# Nanobody variants against an RNA polymerase sigma factor

The target was an RNA polymerase sigma factor from the Terrabacteria group. The site was mostly helical, with hydrophobic patches bordered by acidic side chains and a few basic ones.

No experimental measurements were used, so all structures and binding effects are computational predictions.

Target sequence: MSALLPFETAVDQHGTTVLRVCRAVLGVHTDAEDAWSETFAAALAEWENLASSENVRGWLVTVAHRKAIDVLRVRTKQGTTLEHAPEPHSRLGLPQTDHLDLYRAIAALPPGQRSAVTLHYLAGLPYADVARESGISPAAARRAGSDGVRTLRAALTVNVSSPTTPTVVTQPGTGTHQADGVSA

Starting nanobody: QVQLVETGGGLVQPGGSLRLSCAASGFTAKTYISGWARQVPGKGLEWVSYISRSGREYYQSSVKGRFTISRDNAKSTVYLQMNSLKPEDTAVYYCARLASTETSDGEDPFRLYWGQGTQVTVSS

Predicted structure:
């Protein structure tokens, strides 16, 4: 077994994506950092086999999602349920959503939609893999993803900073409400 | 300058105990995990134990029940208490930290920092 990708390179290449997956399930919370840490500990333990595999990122994402879901289940059993992440401060004044607003919106999705959005849109898994991980049909996975994106689009549009007095002068003829006031 | 310094290695008989220490200095960014890895002669690097930011402890199956990780945040130091040592625990033990270098917006680069290593030899 010759020079395989070093573990440090995998952390550099995939660490942010894995953290996004953990945060999308658990919120911006130390539990998400723990799930992240456990994922890479498992990767390190399996590194000889994993380094030669075809899809290191897919493996990491799947393991991270499973570990994050396990933590969520423990929260529910202990009666300390956080269905929504604690609300951190958002970066006001930006026309684009910041990362904190996105994670909060994803965490608020129904569980099936949250998993589909997380695994497909954040982490790049094809819907066949989302379906396999979620124990549902590919058609159901696509529907959950589509419904989740629709919900997120609505929620993030409301969260975009806008003038306090939007009048009918916003984006005539080419846009809708901006959130309400920003045309496409 | 970020620096991790291991101490506490040495020669010990089977069944003996050692306590490793890892003092960190120069860290200005958030640390996500701290822990220990080892390189057994003739084998690659393997993780041993780590502790998360919230204080959760994780152990490789071969050391669980024998090794205990702990930390002292005031001293920025992480410890590995190693009991019931076996010849197969002979390795160079490295302290490791996974931390960001600047800010922690979820898009920050992660970096894995290593100490210099300390030799642990379990032999009669």
């Amino acid at each position: 077994m010759s020079a395989l990708l070093p573990f440090e390179t995998a952390v550099d290449q995939h660490g942010t994506t894995v953290l996004r997956v953990c945060r999308a399930v658990l919120g911006v919370h130390t539990d998400a950092e723990d799930a992240w840490s456990e994922t890479f500990a498992a990767a390190l333990a399996e590194w000889e086999n994993l380094a030669s595999s075809e899809n290191v990122r897919g493996w990491l994402v799947t393991v991270a999602h499973r570990k994050a879901i396990d933590v969520l289940r423990v929260r529910t059993k202990q009666g300390t349920t956080l269905e929504h992440a604690p609300e951190p401060h958002s970066r006001l004044g930006l026309p684009q959503t910041d990362h904190l607003d996105l994670y909060r919106a994803i965490a608020a999705l129904p569980p099936g939609q949250r998993s589909a959005v997380t695994l497909h849109y954040l982490a790049g898994l094809p819907y066949a893999d989302v379906a396999r991980e979620s124990g549902i049909s590919p058609a159901a996975a696509r529907r959950a993803g589509s419904d989740g994106v629709r919900t997120l689009r609505a929620a993030l549009t409301v969260n975009v900073s806008s003038p306090t007095t939007p009048t009918v002068v916003t984006q005539p003829g080419t846009g809708t409400h901006q959130a309400d006031g920003v045309s496409a | 300058q970020v620096q991790l310094v291991e101490t506490g290695g040495g020669l010990v008989q089977p069944g003996g105990s050692l306590r490793l220490s890892c003092a960190a200095s120069g860290f200005t960014a958030k640390t996500y995990i701290s822990g220990w890895a080892r390189q057994v002669p003739g084998k690659g690097l393997e993780w041993v134990s780590y502790i998360s930011r919230s204080g959760r402890e994780y152990y490789q199956s071969s050391v669980k029940g024998r090794f205990t990780i702990s930390r002292d945040n005031a001293k920025s130091t992480v410890y590995l208490q190693m009991n019931s040592l076996k010849p197969e625990d002979t390795a160079v033990y490295y302290c490791a930290r996974l931390a960001s270098t600047e800010t922690s917006d979820g898009e920050d680069p992660f970096r894995l920092y290593w100490g210099q290593g300390t030799q642990v030899t379990v032999s009669s």

Each variant was made from, and compared with, the current lead, initially the starting nanobody. All edits were to the binder.

## 1. S52L and E107T

Ser52 in CDR2 hydrogen-bonded to target Asp34, while Glu107 in CDR3 formed a salt bridge with target Arg20 and lay against His99. Our model suggested that the pair left recognition of the target about the same, and it was not kept.

The pose shifted, Leu52 met target Asp34 and Glu38, and Thr107 found no lasting partner. New packing may have offset the lost salt bridge.

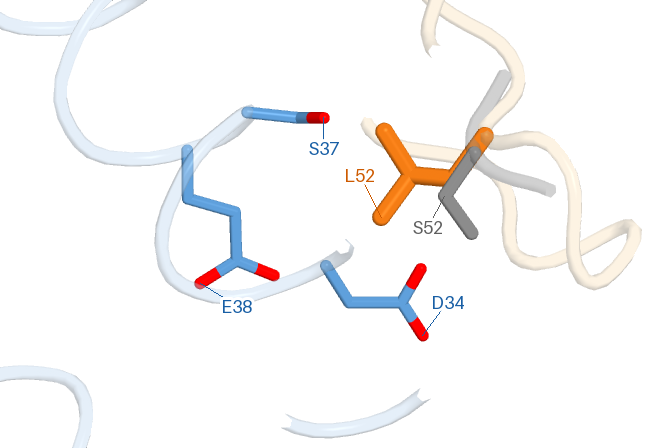
S52L near target Asp34, Ser37 and Glu38, with the old side chain gray, the new one orange and target residues blue. Only one of the repeated predictions is pictured each time, with dashes for its possible hydrogen bonds; the text counts only contacts that most of the models share.

## 2. L98A

This edit shortened Leu98 in CDR3, which rested against target Trp36. The predicted hold on the target was neither tighter nor looser, so leucine stayed.

Alanine still reached Trp36, and binder Arg111 gained a salt bridge with target Asp12, possibly compensating for the smaller hydrophobic surface.

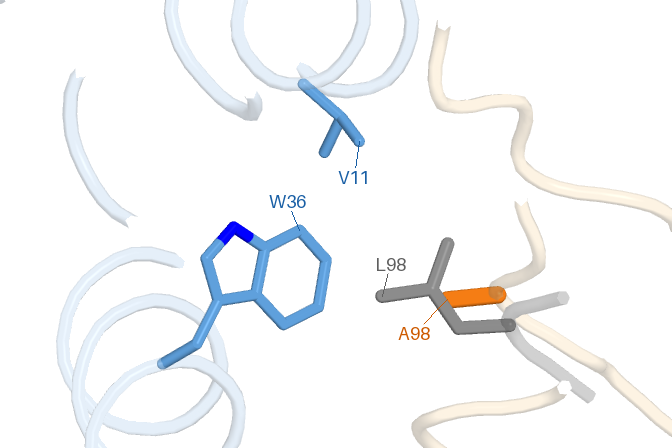
L98A beside target Val11 and Trp36.

## 3. Y58V

Tyr58 in CDR2 lay against target Glu38. Variant Y58V gave roughly equal predicted affinity and was set aside.

Valine made no persistent contact, and the binder shifted: its Ile33 moved from target Ser37 to Ala41, and its Ser52 hydrogen-bonded to target Glu38. Such rearrangements may have balanced the loss of the ring.

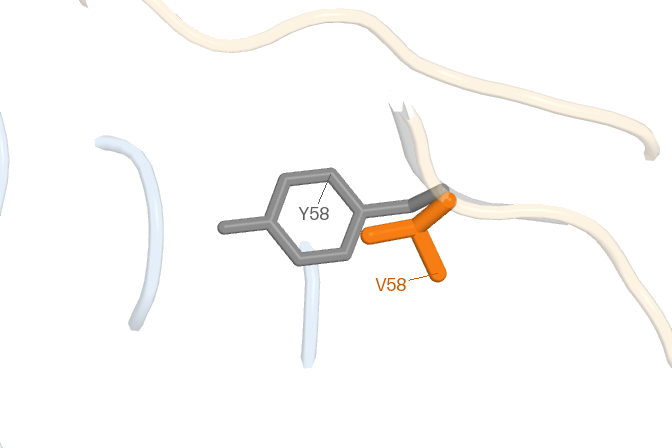
Y58V, with the old binder laid onto the new pose and no target residue close enough to draw.

## 4. Y32F

Tyr32 in CDR1 leaned on target Glu33. Our model suggested that Y32F did not appreciably affect recognition, and the current lead stood.

Phenylalanine made the same contact, implying that the hydroxyl added little here.

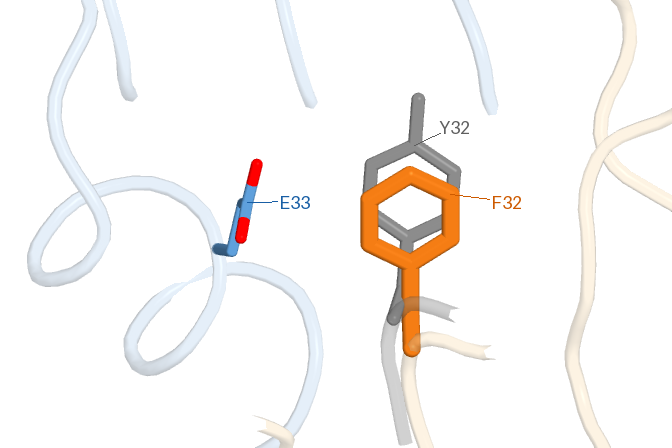
Y32F next to target Glu33.

## 5. S52L

Here the only residue replaced was Ser52, the hydrogen-bond partner of target Asp34. The predicted hold was tighter, and this variant became the current lead.

Leucine packed against target Asp34 and Glu38 in a shifted pose, where binder Tyr32 reached target Trp36 and binder Tyr50 left target Ser37. Even acidic side chains offer methylene groups for packing, which may have outweighed an exposed hydrogen bond. By comparison, E107T had probably cancelled this benefit in variant 1.

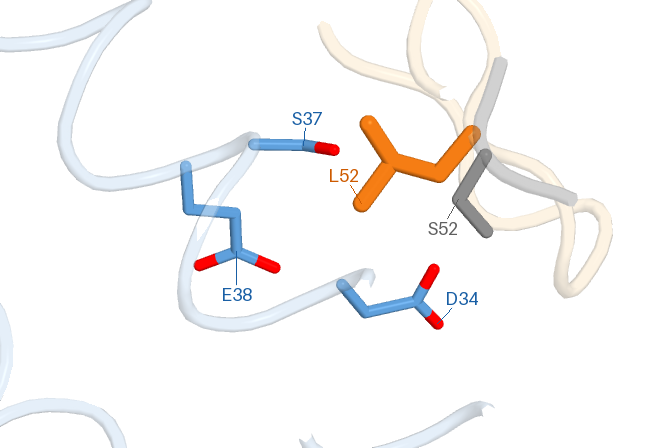
S52L among target Asp34, Ser37 and Glu38.

## 6. Y32S

Tyr32 now touched target Glu33 and Trp36 and had a backbone hydrogen bond to Ser37. Variant Y32S came out level in predicted affinity and was not adopted.

Serine kept only the Trp36 contact. Elsewhere, binder Arg53 gained a salt bridge with target Asp34, and binder Gly106 a backbone hydrogen bond to target Arg23, perhaps making up the difference.

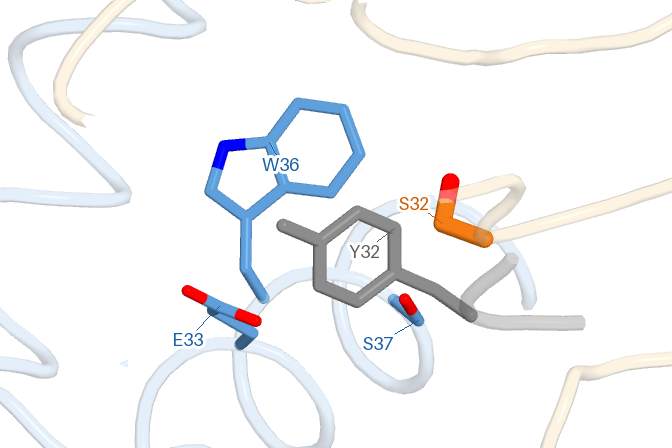
Y32S with target Glu33, Trp36 and Ser37.

## 7. R56K and S104P

Arg56 in CDR2 formed a salt bridge with target Glu38, whereas Ser104 in CDR3 had no consistent target contact. Our model suggested that recognition was essentially unchanged, so the current lead remained.

Lysine preserved the bridge, proline stayed off the target, and binder Trp114 picked up target Met1. Either positive side chain appeared adequate at position 56.

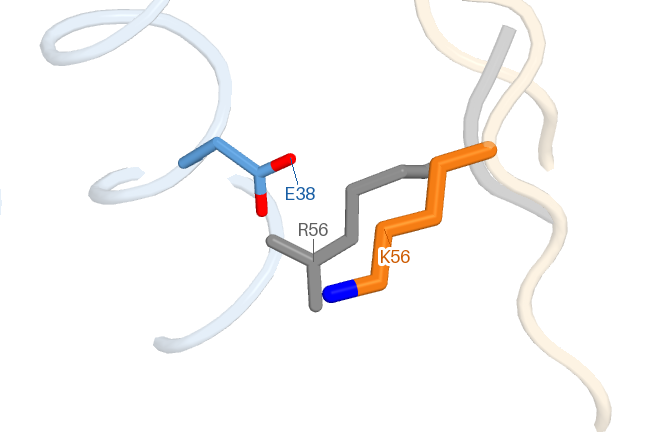
R56K near target Glu38, with the old binder laid onto the new pose.

## 8. L52W and R56S

These edits enlarged Leu52, which sat against target Asp34 and Glu38, and removed the charge of Arg56, which paired with target Glu38. The predicted hold was far looser, and both were dropped.

No reliable pose emerged, so contacts could not explain the result. Crowding by tryptophan and loss of the salt bridge were both plausible causes.

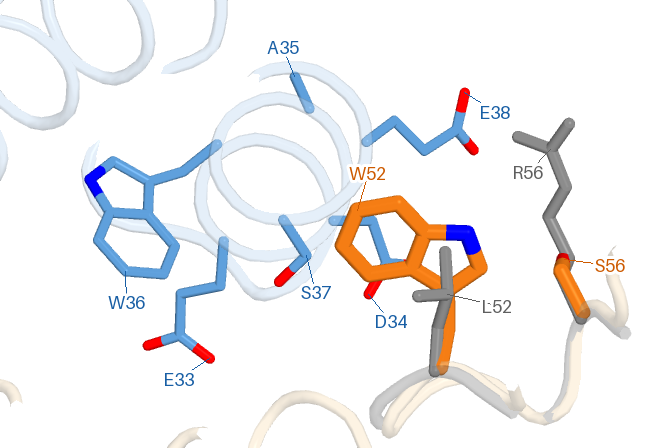
L52W and R56S laid onto the earlier design's pose, beside target Glu33 through Glu38.

## 9. L52K and D108N

Leu52 contacted target Asp34 and Glu38, and Asp108 in CDR3 sat near the like charge of target Asp12. The variant carrying L52K and D108N lost predicted affinity and was discarded.

The binder could not be placed with confidence. Both edits looked electrostatically reasonable, so leucine's packing may have mattered more than charge matching, although their effects were not separated.

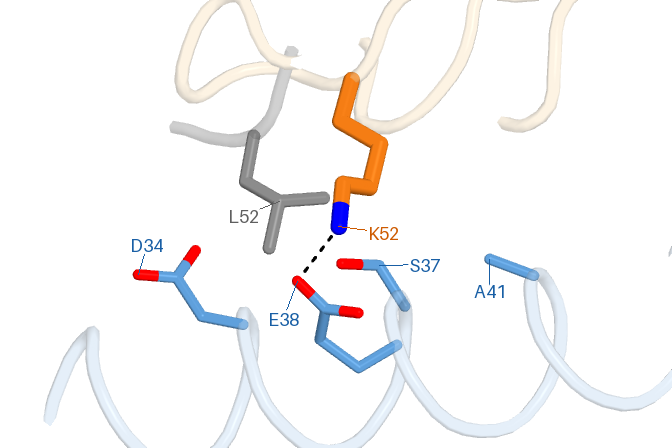
L52K with target Asp34, Ser37, Glu38 and Ala41.

## 10. L52W and F110V

Leu52 lay along target Asp34 and Glu38, while Phe110 in CDR3 nestled among target Gly15, Thr16, Leu19 and Trp36. Our model suggested that the two edits severely hindered recognition, and neither was kept.

Again the pose was too uncertain to read. Excess bulk at position 52, too little at 110, or both could have been responsible.

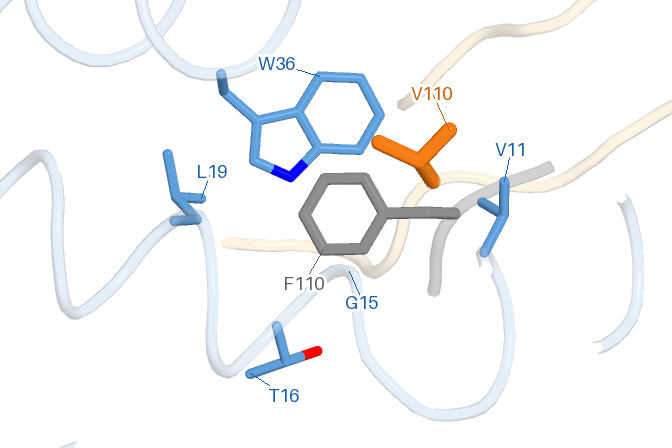
F110V with target Val11, Gly15, Thr16, Leu19 and Trp36.

## 11. R56K and L98I

Arg56 paired with target Glu38, and Leu98 touched target Val11 and Trp36. With both edits the predicted hold tightened, making this the current lead.

Lys56 retained the salt bridge, Ile98 stayed against target Trp36, and binder Asp108 gained a backbone hydrogen bond to target Thr16. The β-branched isoleucine may have helped position CDR3. R56K had appeared in a neutral pair in variant 7, but neither edit was tested alone.

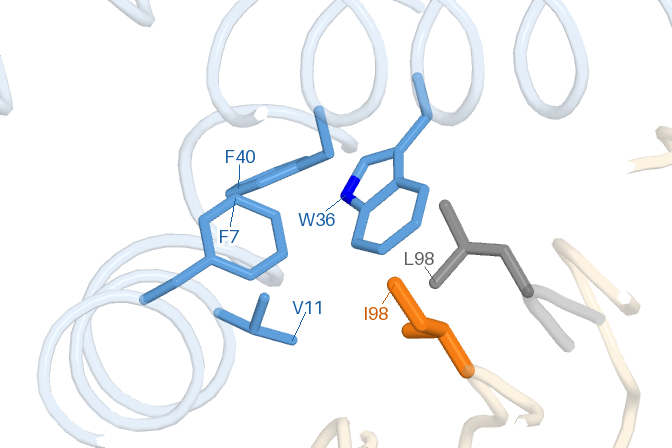
L98I among target Phe7, Val11, Trp36 and Phe40.

## 12. S54T

Ser54 in CDR2 hydrogen-bonded to target Asp34. Variant S54T brought a gain in predicted affinity and was carried forward.

Threonine packed against Asp34 instead. Nearby, binder Leu52 reached target Ala41, binder Arg53 bridged to target Asp34, and binder Tyr50 hydrogen-bonded to the backbone of target Ala45. The added methyl group probably helped CDR2 settle along the helix.

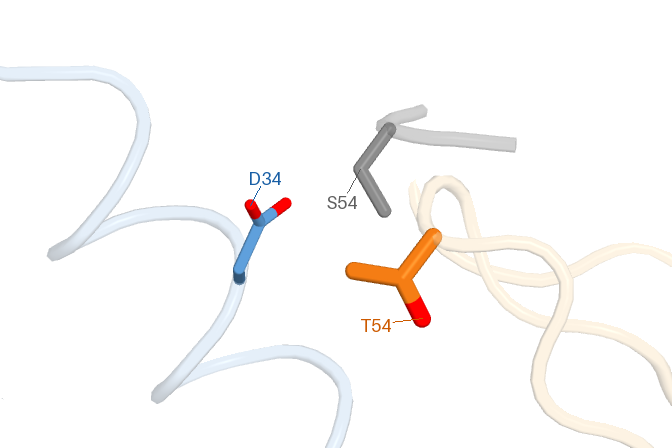
S54T beside target Asp34.

## 13. R53S and S104P

Arg53 in CDR2 formed salt bridges with target Glu33 and Asp34, while Ser104 still lacked a regular partner. Our model suggested that the pair enhanced recognition, and both edits entered the current lead.

Ser53 hydrogen-bonded to target Asp34 and Ser37, and Pro104 grazed target Gln96 and His99. Binder Glu107 gained a backbone hydrogen bond to target Thr16, and binder Asp108 a salt bridge with target Arg23, although Tyr50 lost its bond to target Ala45. Serine may have fitted closer to the helix while proline restrained CDR3, but the credit could not be divided.

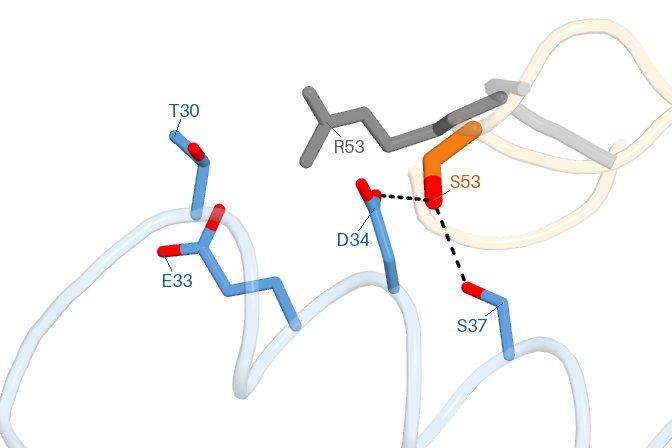
R53S with target Thr30, Glu33, Asp34 and Ser37.

## 14. Y58F and D105G

Tyr58 now hydrogen-bonded to target Glu38 and touched Ala41, and Asp105 in CDR3 had a backbone hydrogen bond to target His99. Editing both loosened the predicted hold, so the current lead stood.

Phe58 kept only the Ala41 contact, and Gly105 merely brushed target Arg23 and His99. Binder Ser53 lost its bond to target Ser37, and binder Glu107 and Asp108 lost theirs to target Thr16. The missing hydroxyl, a more flexible loop, or both may have contributed.

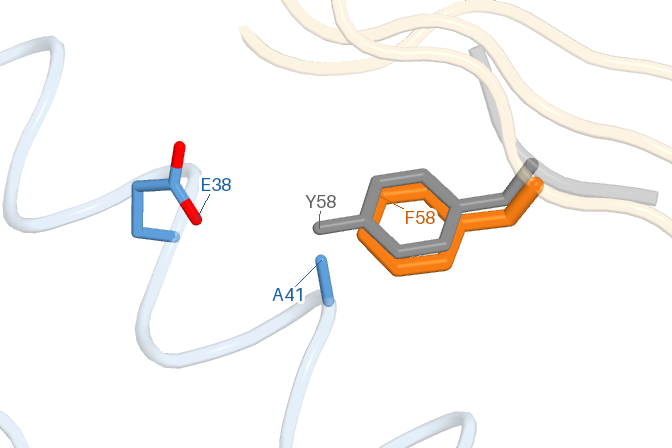
Y58F near target Glu38 and Ala41.

## 15. F110L

Phe110 spanned target Gly15, Thr16, Leu19 and Trp36. Variant F110L showed a large loss of predicted affinity and was rejected.

Leucine reached only Trp36, and binder Glu107 lost its backbone bond to target Thr16. New CDR3 contacts with target Leu92 and Gly93 did not compensate. The broad aromatic ring probably filled the space over target Gly15 as a smaller aliphatic group could not, consistent with variant 10.

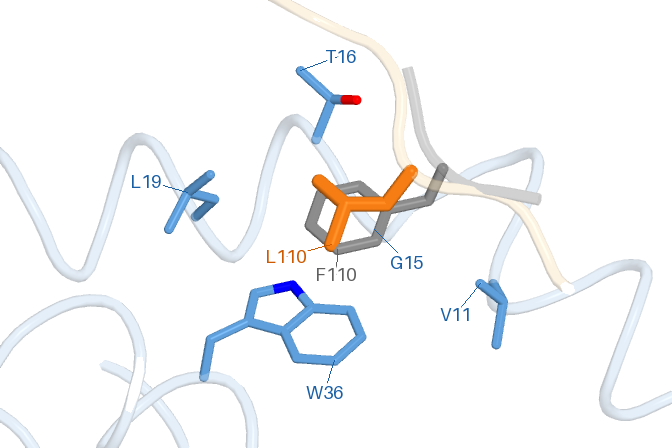
F110L among target Val11, Gly15, Thr16, Leu19 and Trp36.

## 16. D105Y and R111K

Asp105 had its backbone bond to target His99, and Arg111 in CDR3 skimmed target Val11 and Asp12. Our model suggested that these edits hindered recognition, and they were not retained.

Tyr105 made only glancing contact with target His99, as did Lys111 with target Val11. Binder Glu107 again lost its bond to target Thr16, suggesting that one or both edits had disturbed the loop.

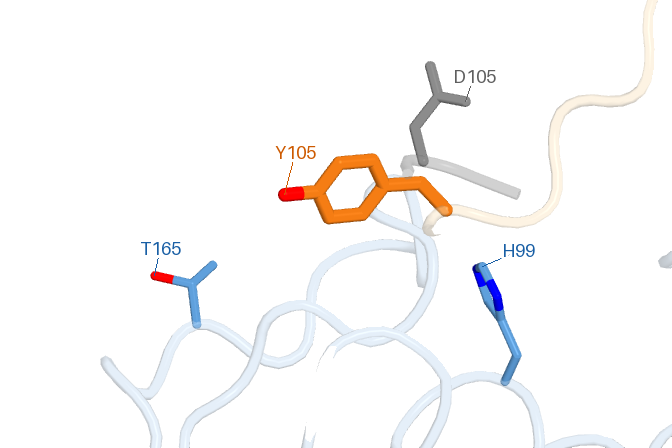
D105Y with target His99 and Thr165.

## 17. P104Q

Pro104 made only faint contact with target Gln96 and His99. With glutamine there, the predicted hold was much looser, so proline stayed.

Gln104 had no stable partner, binder Glu107 lost its bond to target Thr16, and binder Asp108 lost its bridge to target Arg23. Both interactions had arrived in variant 13, so proline probably supported them by shaping CDR3. Its presence in the neutral variant 7 suggested that this role depended on the rest of the binder.

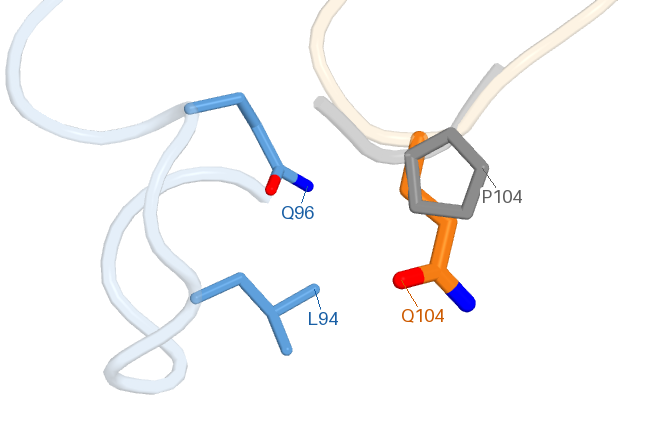
P104Q near target Leu94 and Gln96, with the old binder laid onto the new pose.

## 18. L52N and P109Y

Leu52 now rested on target Ser37, Glu38 and Ala41, while Pro109 in CDR3 just reached target Thr16. The variant with L52N and P109Y fell in predicted affinity and was not kept.

Asn52 hydrogen-bonded to target Asp34, and Tyr109 still only grazed target Thr16. The pose shifted, separating binder Ile33 from target Phe40 and binder Leu45 and Trp47 from target Leu4. Lost leucine packing or lost proline rigidity could each have contributed.

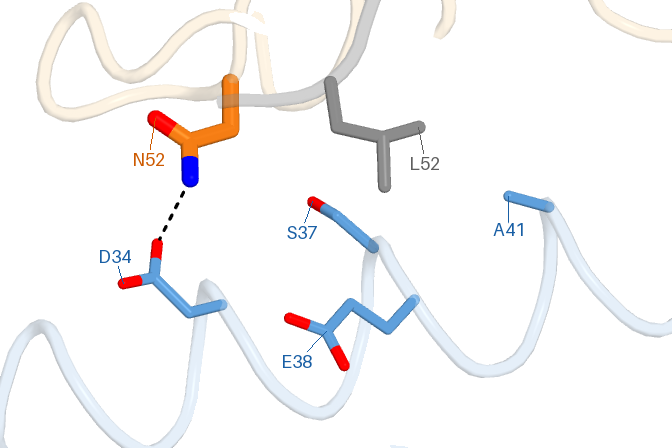
L52N with target Asp34, Ser37, Glu38 and Ala41.

## The resulting design

Variant 13 was the best overall, carrying S52L, R53S, S54T, R56K, L98I and S104P. It was predicted to be far better than the start, with a confidently modelled interface.

Final sequence: QVQLVETGGGLVQPGGSLRLSCAASGFTAKTYISGWARQVPGKGLEWVSYILSTGKEYYQSSVKGRFTISRDNAKSTVYLQMNSLKPEDTAVYYCARIASTETPDGEDPFRLYWGQGTQVTVSS

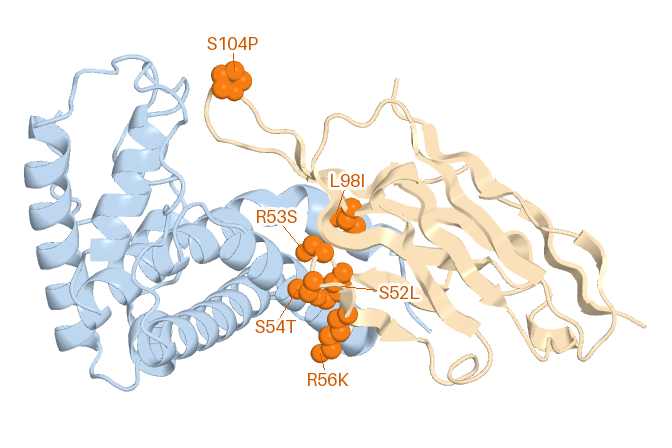
The final complex, with the target pale blue, the binder pale orange and side chains that differ from the start as orange spheres.

## What this target wanted from a binder

In CDR3, the predictions favored an aromatic Phe110 against target Gly15, Thr16, Leu19 and Trp36, and Pro104 as a likely loop restraint. Acidic Glu107 and Asp108 matched target Arg20 and Arg23, while hydrophobic Ile98 met target Phe7, Val11 and Trp36.

In CDR2, they favored a medium-sized hydrophobic Leu52 and small hydroxyl-bearing residues at 53 and 54 near target Asp34. A positive residue at 56 and Tyr58 complemented target Glu38. Support for Ser53, Lys56 and Ile98 came only from paired edits. Binder position 32 was tolerant, while framework Leu45, Trp47 and Trp114 covered target Leu4 but were never varied.

The predictions argued most directly against shrinking Phe110 or exchanging Pro104 for glutamine, and indirectly against removing the charge of Glu107. Bulky or polar replacements for Leu52 and substitutions at Asp105 were also disfavored, though always alongside a second edit.